A tyrosine sits on a helix of the target, a putative transcriptional regulator from Clostridium, with two glutamates and a leucine just beyond it. Together with a neighboring loop and the end of another helix, they form the site for a 72-residue minibinder. All structures and changes in binding described here are predicted by computation rather than measured.

The target sequence is: MKPYEKLKQLRISRNITTYELSELTGIPQSTISKMENGKRKIEAESLQKLADALNISVNEFFDSSFKDSTSESFDEDIRRIERARNKMPLKDKEKMMKILEASFEDYFDDEED

The starting binder, which is our first working design, is: SGERARRILKRAARRFPELRKLAERILRKGKIKREDIEEAIRAIRRIARKAKDENKKFRLEVAIRLLRKALQ

Modelled complex:
């Protein structure tokens, strides 16, 4: 996976807009957009700023197989959620979904108007 | 700036119902003051400290960082 594709993936997985990332890093929003689209090279200094803003290691921008200690090919957040949900009785599963839908309405758009 | 704080609060309130009343009170004002932004930061931090979900905690911390930048 190319670094610029990883940047977009990481930003979306951390649930941050390009505007918010721009505000956190001081990098213009248009520059971040170009970086994500592969239209602009991501300088080493910019990688550090982006990593700090996303609260990740700079190594995350490269193939996940190059992490510090171990390579994980899984989306850890999804696996954590799945493991927790699998332990839950039905009533708690329903409660979790209500909380998720209320907290992240923008991302749960399979409802009718 | 106040425009940035307004946007940050609107987005946070949409995502986190716990902030809805605070955000509505502040957003009804014609001009958002420094103390309003500081009150929002304190409230969001309190919620983030109680949050068990790391993604929610991170997202709330982002809101705090953005509000702090709006104070500058």
């Amino acid at each position: 996976m190319k670094p610029y594709e990883k940047l977009k993936q990481l930003r979306i997985s951390r649930n941050i807009t390009t505007y918010e990332l721009s505000e956190l890093t001081g990098i213009p929003q248009s520059t971040i957009s170009k970086m994500e689209n592969g239209k602009r090279k991501i300088e080493a200094e910019s990688l550090q700023k982006l990593a700090d803003a996303l609260n990740i290691s700079v190594n995350e921008f490269f193939d996940s197989s190059f992490k510090d200690s171990t390579s994980e090919s899984f989306d850890e957040d999804i696996r954590r959620i799945e493991r927790a949900r699998n332990k839950m009785p039905l009533k708690d599963k329903e409660k979790m979904m209500k909380i998720l839908e209320a907290s992240f309405e923008d991302y749960f758009d399979d409802e009718e108007d | 700036s106040g425009e940035r704080a307004r946007r940050i609060l609107k987005r946070a309130a949409r995502r986190f119902p716990e902030l809805r009343k605070l955000a509505e009170r502040i957003l009804r004002k014609g001009k958002i003051k420094r103390e309003d932004i500081e009150e929002a930061i304190r409230a969001i931090r309190r919620i983030a400290r109680k949050a068990k979900d790391e993604n929610k905690k991170f997202r709330l911390e982002v809101a705090i960082r953005l509000l702090r930048k709006a104070l500058q």

We begin with R15K in the binder's first helix, where the arginine hydrogen-bonds to the backbone of target N15. With this edit, the predicted association seems to hold. The lysine hydrogen-bonds to N15 and rests against it, which may be an even exchange. A tie leaves the working design unchanged.

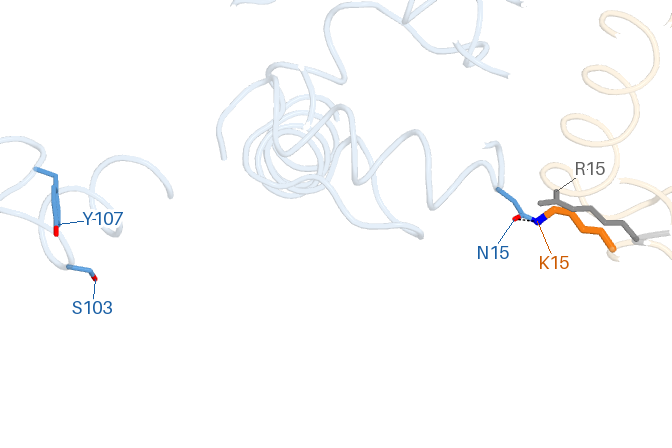
R15K is shown with target N15, S103 and Y107, with the old side chain in gray, the new one in orange and target residues in blue. In every panel, a dashed line is a polar contact in that particular model; only those that persist from model to model count as bonds in the text.

R14K alters a binder arginine that forms a salt bridge with target D106. In the working design, this edit seems inconsequential for predicted binding and is not kept. The lysine has no steady partner, suggesting that the bridge contributes little.

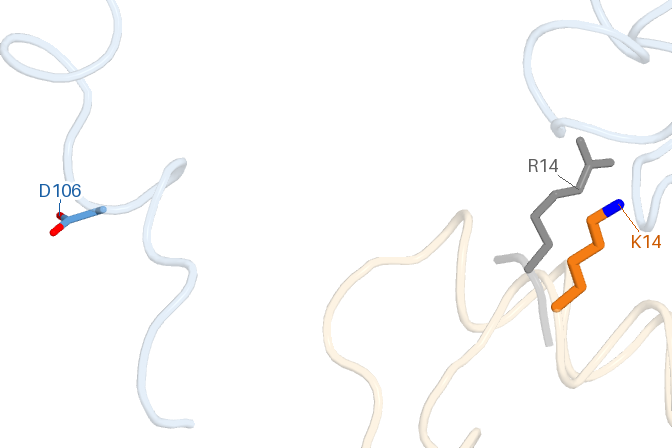
R14K is shown with target D106.

F58L, in the binder's fourth helix, replaces a ring that lies against target R14, I16, L54 and N55. The mutant's predicted affinity comes out behind that of the working design, so F58 stays. No reliable bound arrangement emerges, but a smaller, branched leucine plausibly covers this patch less well than a flat ring.

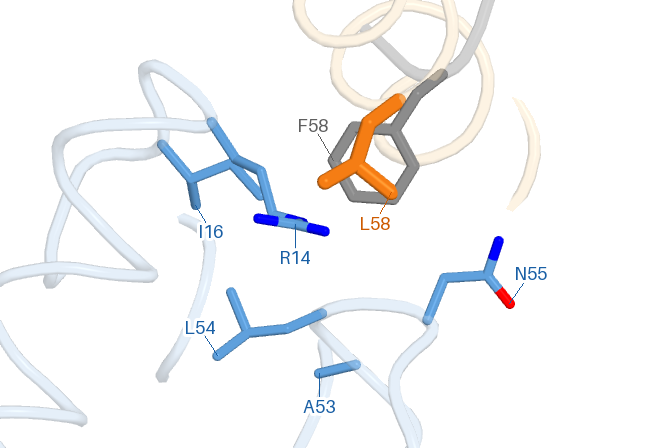
F58L is shown with target R14, I16, A53, L54 and N55.

R4K changes the first-helix arginine that pairs with target E23. This mutant's computed binding is on par with that of the working design, which stands. The lysine preserves the salt bridge, and binder R65 gains a hydrogen bond to the backbone of target D52. Either positive side chain apparently serves.

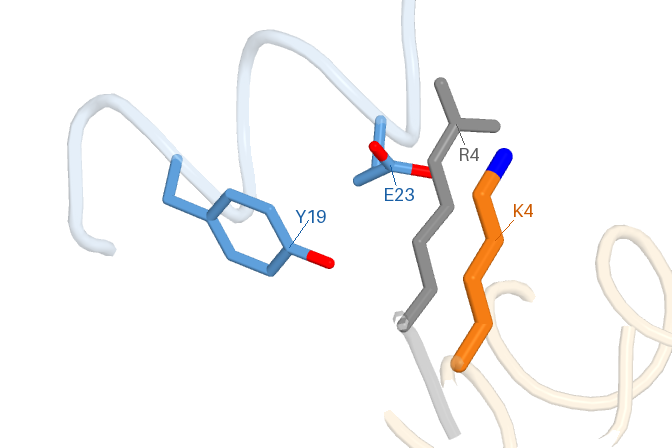
R4K is shown with target Y19 and E23.

R4M removes the charge from that same partner of target E23. Modeling suggests that the binder retains its affinity, and the edit is not adopted. Methionine only grazes E23, so the salt bridge looks dispensable. Exposed ion pairs often add little, because water already accommodates both charges well.

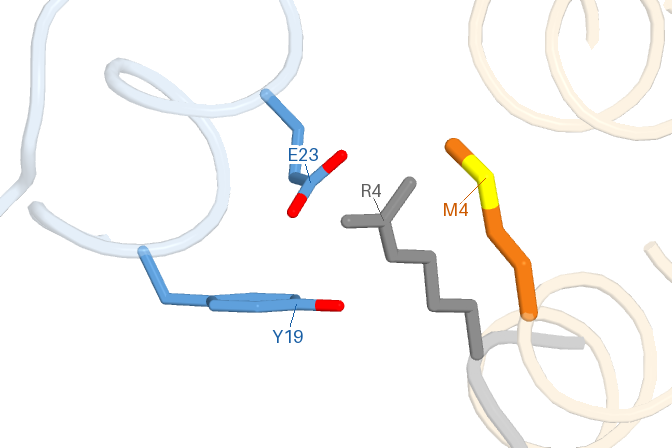
R4M is shown with target Y19 and E23.

The next mutant combines R15L and R65W. Binder R15 bonds to the backbone of target N15, while R65 leans on target L24 and bonds to the backbone of A53. With both edits, the predicted association seems to deteriorate, and neither is kept. The binder cannot be placed with confidence. Lost hydrogen bonds or the bulk of tryptophan could be responsible, but the two edits cannot be separated here.

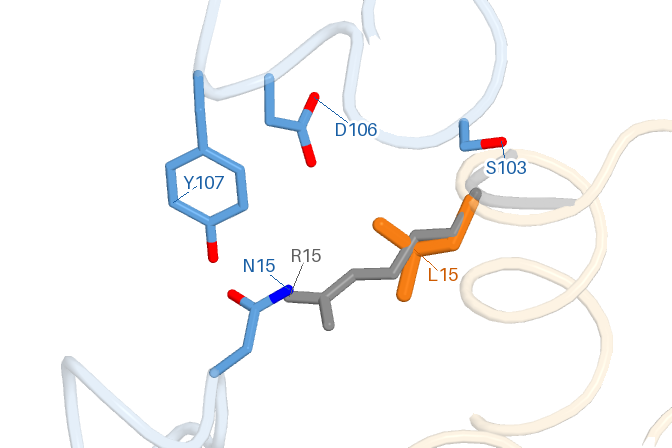
R15L is shown with target N15, S103, D106 and Y107, with the mutant laid onto the earlier design's pose.

L66N puts an amide in place of a fourth-helix leucine that touches target E20, E23 and L24. The edit seems unfavorable to predicted binding and is dropped. The bound geometry is uncertain. Leucine probably suits L24 and the hydrocarbon stems of the glutamates better than a polar group does.

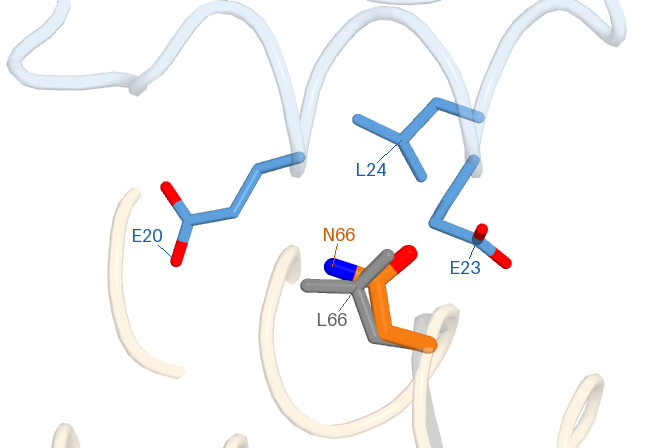
L66N, overlaid on the earlier design's pose, is shown with target E20, E23 and L24.

L66E gives the same position, facing target E20, E23 and L24, a negative charge. Its computed affinity comes out behind, and leucine remains. There is again no dependable pose, though a carboxylate would be expected to sacrifice nonpolar contact and repel the two glutamates.

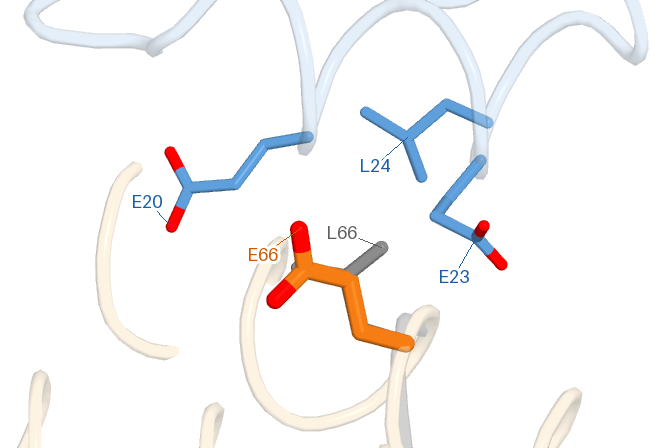
L66E, overlaid on the earlier design's pose, is shown with target E20, E23 and L24.

F58Q and L66D together replace the ring beside target L54 and the leucine beside target L24. This mutant's predicted binding is weaker than the working design's, so it is set aside. Its placement is unresolved and neither edit can be blamed alone, but the result agrees with the earlier losses at both positions.

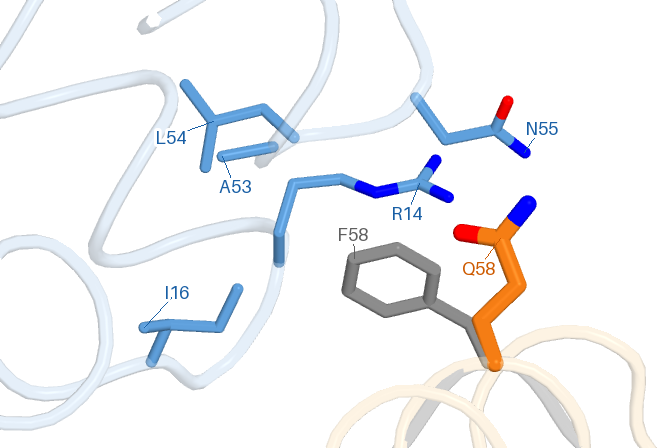
F58Q, overlaid on the earlier design's pose, is shown with target R14, I16, A53, L54 and N55.

R7Y and F58Y change a first-helix arginine lying against target Y19 and the ring on target R14, I16, L54 and N55. Modeling suggests that the binder gains affinity, and both edits enter the working design. Y7 still meets Y19, while Y58 keeps the ring's contacts and adds a hydrogen bond to the backbone of target A53. Binder R59 also settles against target I16. Aromatic pairing at position 7 and the new hydroxyl at 58 may each help, but their shares are unknown.

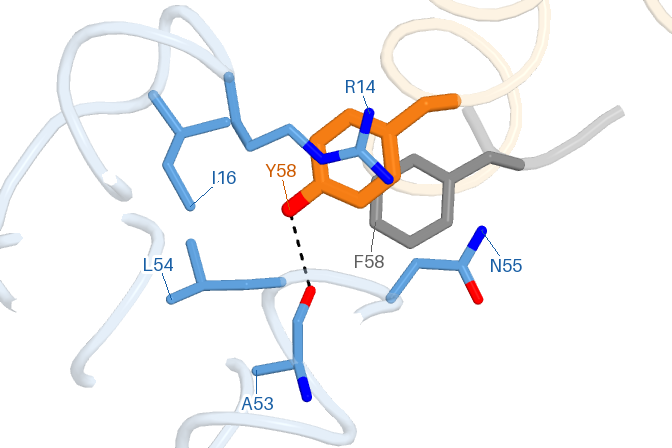
F58Y is shown with target R14, I16, A53, L54 and N55.

V62I adds one carbon to a fourth-helix valine that touches target L24. With this edit, the modeled association seems to deteriorate, so valine stays. No trustworthy pose is available to inspect, but the space may be too tight for a larger side chain.

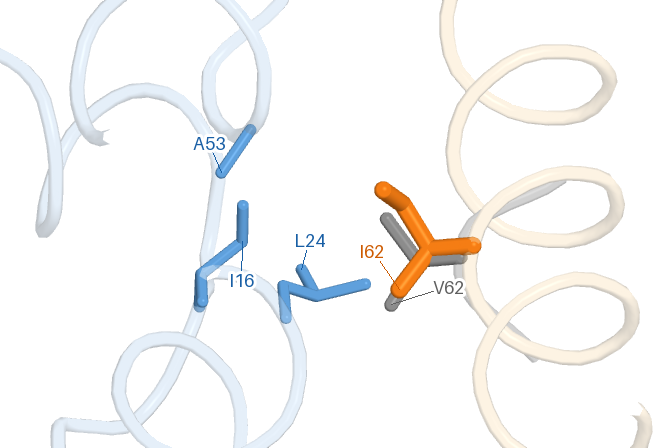
V62I is shown with target I16, L24 and A53.

I8A trims a first-helix residue with no steady target contact. It seems favorable to predicted binding and joins the working design. The alanine makes no steady contact either, yet the interface shifts. Binder Y7 now touches and hydrogen-bonds to target E20, and binder K69 bonds to the backbone of target E23. Meanwhile, binder R59 loses its contacts with target I16 and E20, and binder L66 leaves target L24. A smaller side chain may let the helices settle differently, acting on the interface indirectly.

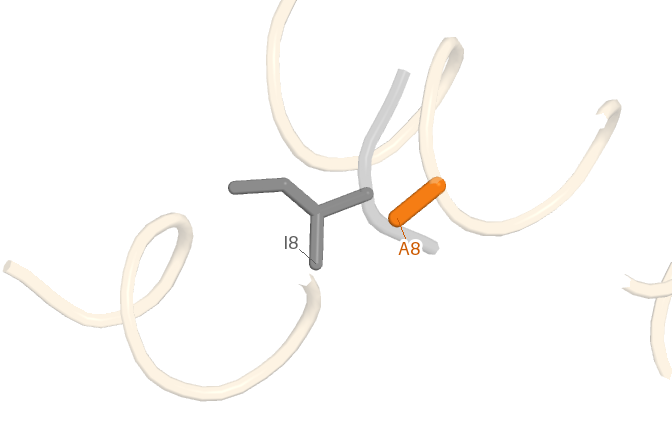
I8A is shown with no target residue close enough to be drawn.

R65L replaces a fourth-helix arginine that now lies against target L24 and hydrogen-bonds to its backbone. The mutant's predicted affinity comes out behind, and R65 is retained. Leucine still touches L24, but its side chain cannot donate a hydrogen bond, which suggests that arginine's polar tip matters as well as its stem.

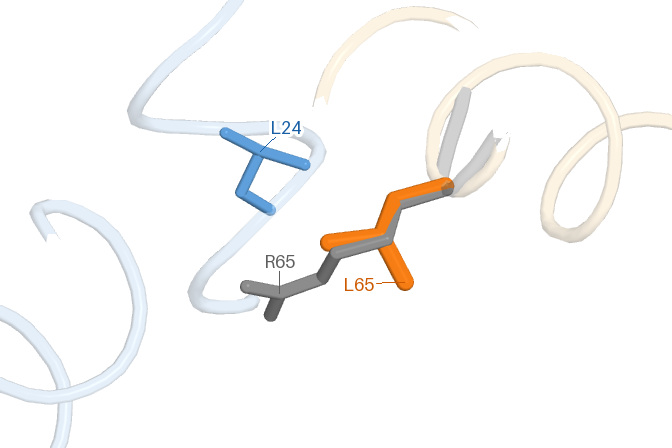
R65L is shown with target L24, with the old binder laid onto the new pose.

R59Q changes a fourth-helix arginine that initially engaged target N15 and E20 but now has no steady partner. This mutant's computed binding is far stronger, and it becomes the working design. The glutamine hydrogen-bonds to the backbone of target R14. A shorter, neutral donor probably fits this spot better, and it may also relieve the cost of holding an unpaired positive charge near a target arginine.

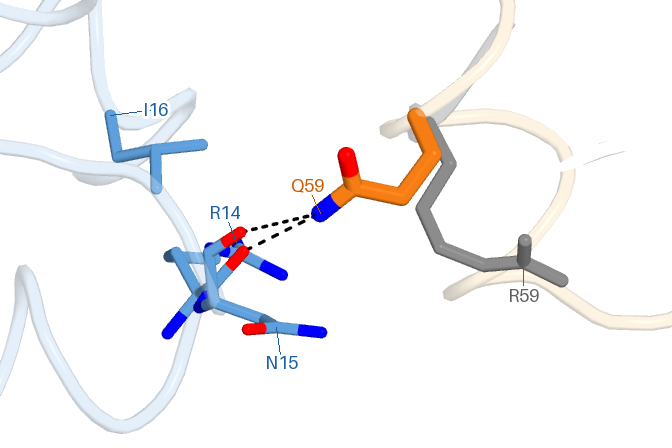
R59Q is shown with target R14, N15 and I16.

A13G removes a methyl group from a first-helix position that makes no lasting contact with the target. Modeling suggests that the binder retains its affinity, and the working design keeps alanine. Glycine finds no partner either, and any loosening of the helix appears too small to matter.

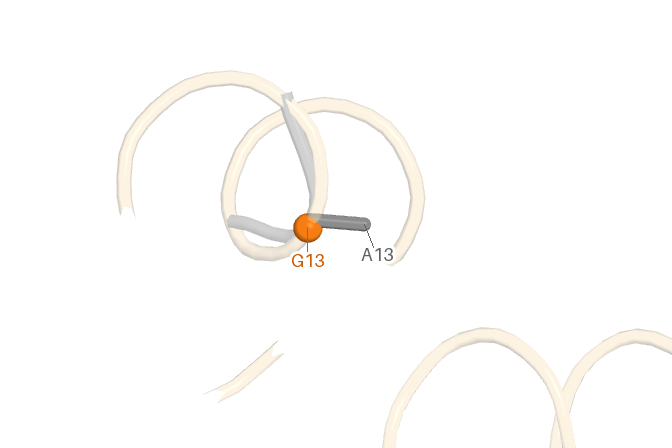
A13G is shown with no target residue near enough to be drawn.

R4T and R15G replace the arginines that engage target E23 and the backbone of target N15, respectively. With the pair, the predicted association seems to deteriorate, and both are discarded. T4 only brushes target Y19 and E23, and G15 has no steady contact, although binder K69 now rests against E23. Since position 4 tolerated methionine, the lost salt bridge alone is an unlikely cause. Threonine and glycine both favor helices less than arginine and may together unsettle this one.

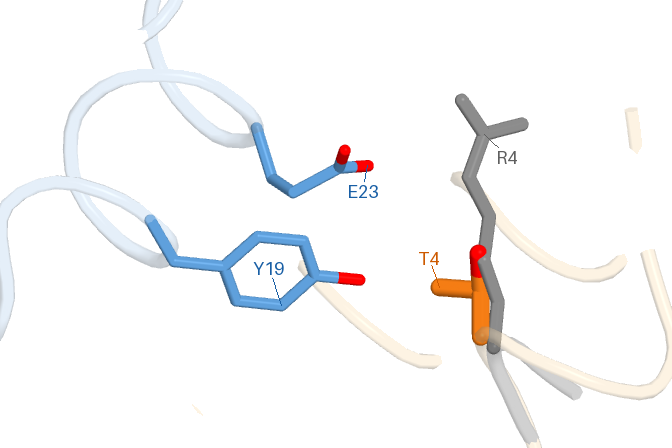
R4T is shown with target Y19 and E23.

Y7M replaces the ring that lies against target Y19 and E20 and hydrogen-bonds to the latter. The edit seems unfavorable to predicted binding, so Y7 stays. Methionine keeps the contact with Y19 but loses E20, suggesting that tyrosine is useful because it engages both.

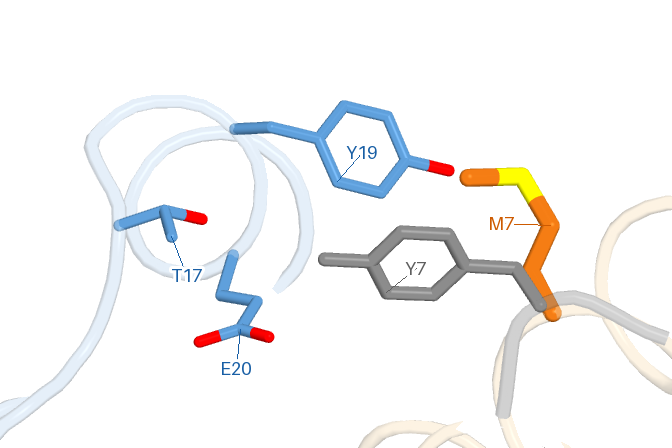
Y7M is shown with target T17, Y19 and E20.

R11N shortens and neutralizes a first-helix arginine that lies along target E20 and forms a salt bridge with it. The mutant's predicted affinity comes out far behind, and R11 remains. Asparagine still hydrogen-bonds to E20, binder R15 takes up a salt bridge with it, and binder Y58 gains contact with target I16. These apparently cannot replace a long, charged side chain reaching E20 from position 11.

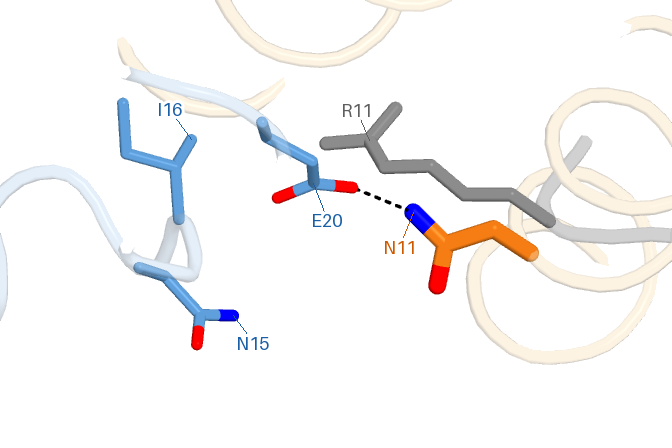
R11N is shown with target N15, I16 and E20.

R15I puts a nonpolar residue where arginine bonds to the backbone of target N15. Its computed binding is on par with that of the working design, which is left as it is. Isoleucine makes no steady contact, so that hydrogen bond seems expendable, and its loss alone probably does not explain the double mutants containing R15L or R15G.

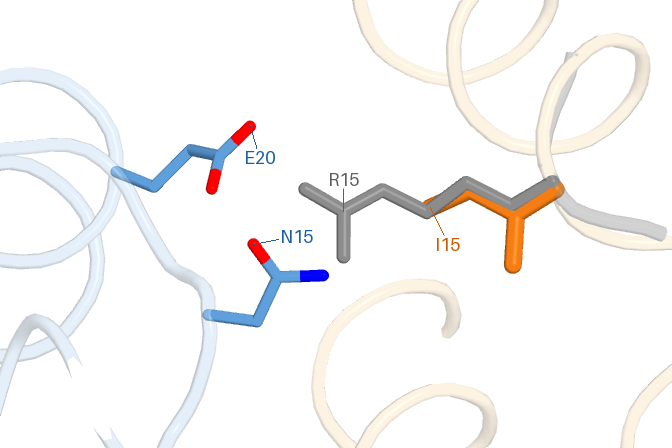
R15I is shown with target N15 and E20.

The best design overall carries R7Y, I8A, F58Y and R59Q. It has a confidently modeled interface and is predicted to bind far better than the starting binder.

Its sequence is: SGERARYALKRAARRFPELRKLAERILRKGKIKREDIEEAIRAIRRIARKAKDENKKYQLEVAIRLLRKALQ

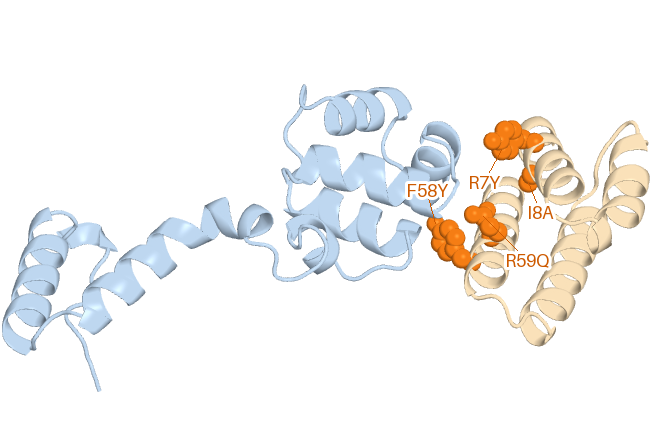
The whole final complex is shown with the target in pale blue, the binder in pale orange and the side chains that differ from the start as orange spheres.

On the binder's first helix, the predictions favor an arginine at position 11 to pair with target E20, and a tyrosine at 7 to span target Y19 and E20. They also prefer alanine to isoleucine at 8, although it has no steady contact of its own. Positions 4, 13, 14 and 15 tolerate the single edits tried, but threonine at 4 combined with glycine at 15 is disfavored.

On the fourth helix, the predictions favor an aromatic ring at 58 against target R14, L54 and N55, with tyrosine also reaching the backbone of A53. They strongly prefer glutamine to arginine at 59, where it bonds to the backbone of target R14. Near target E23 and L24, they favor a compact valine at 62, an arginine at 65 and a nonpolar leucine at 66. The changes they argue against are removing either ring, enlarging position 62, making 65 nonpolar, making 66 polar or acidic and, above all, giving up the long, positive side chain at 11.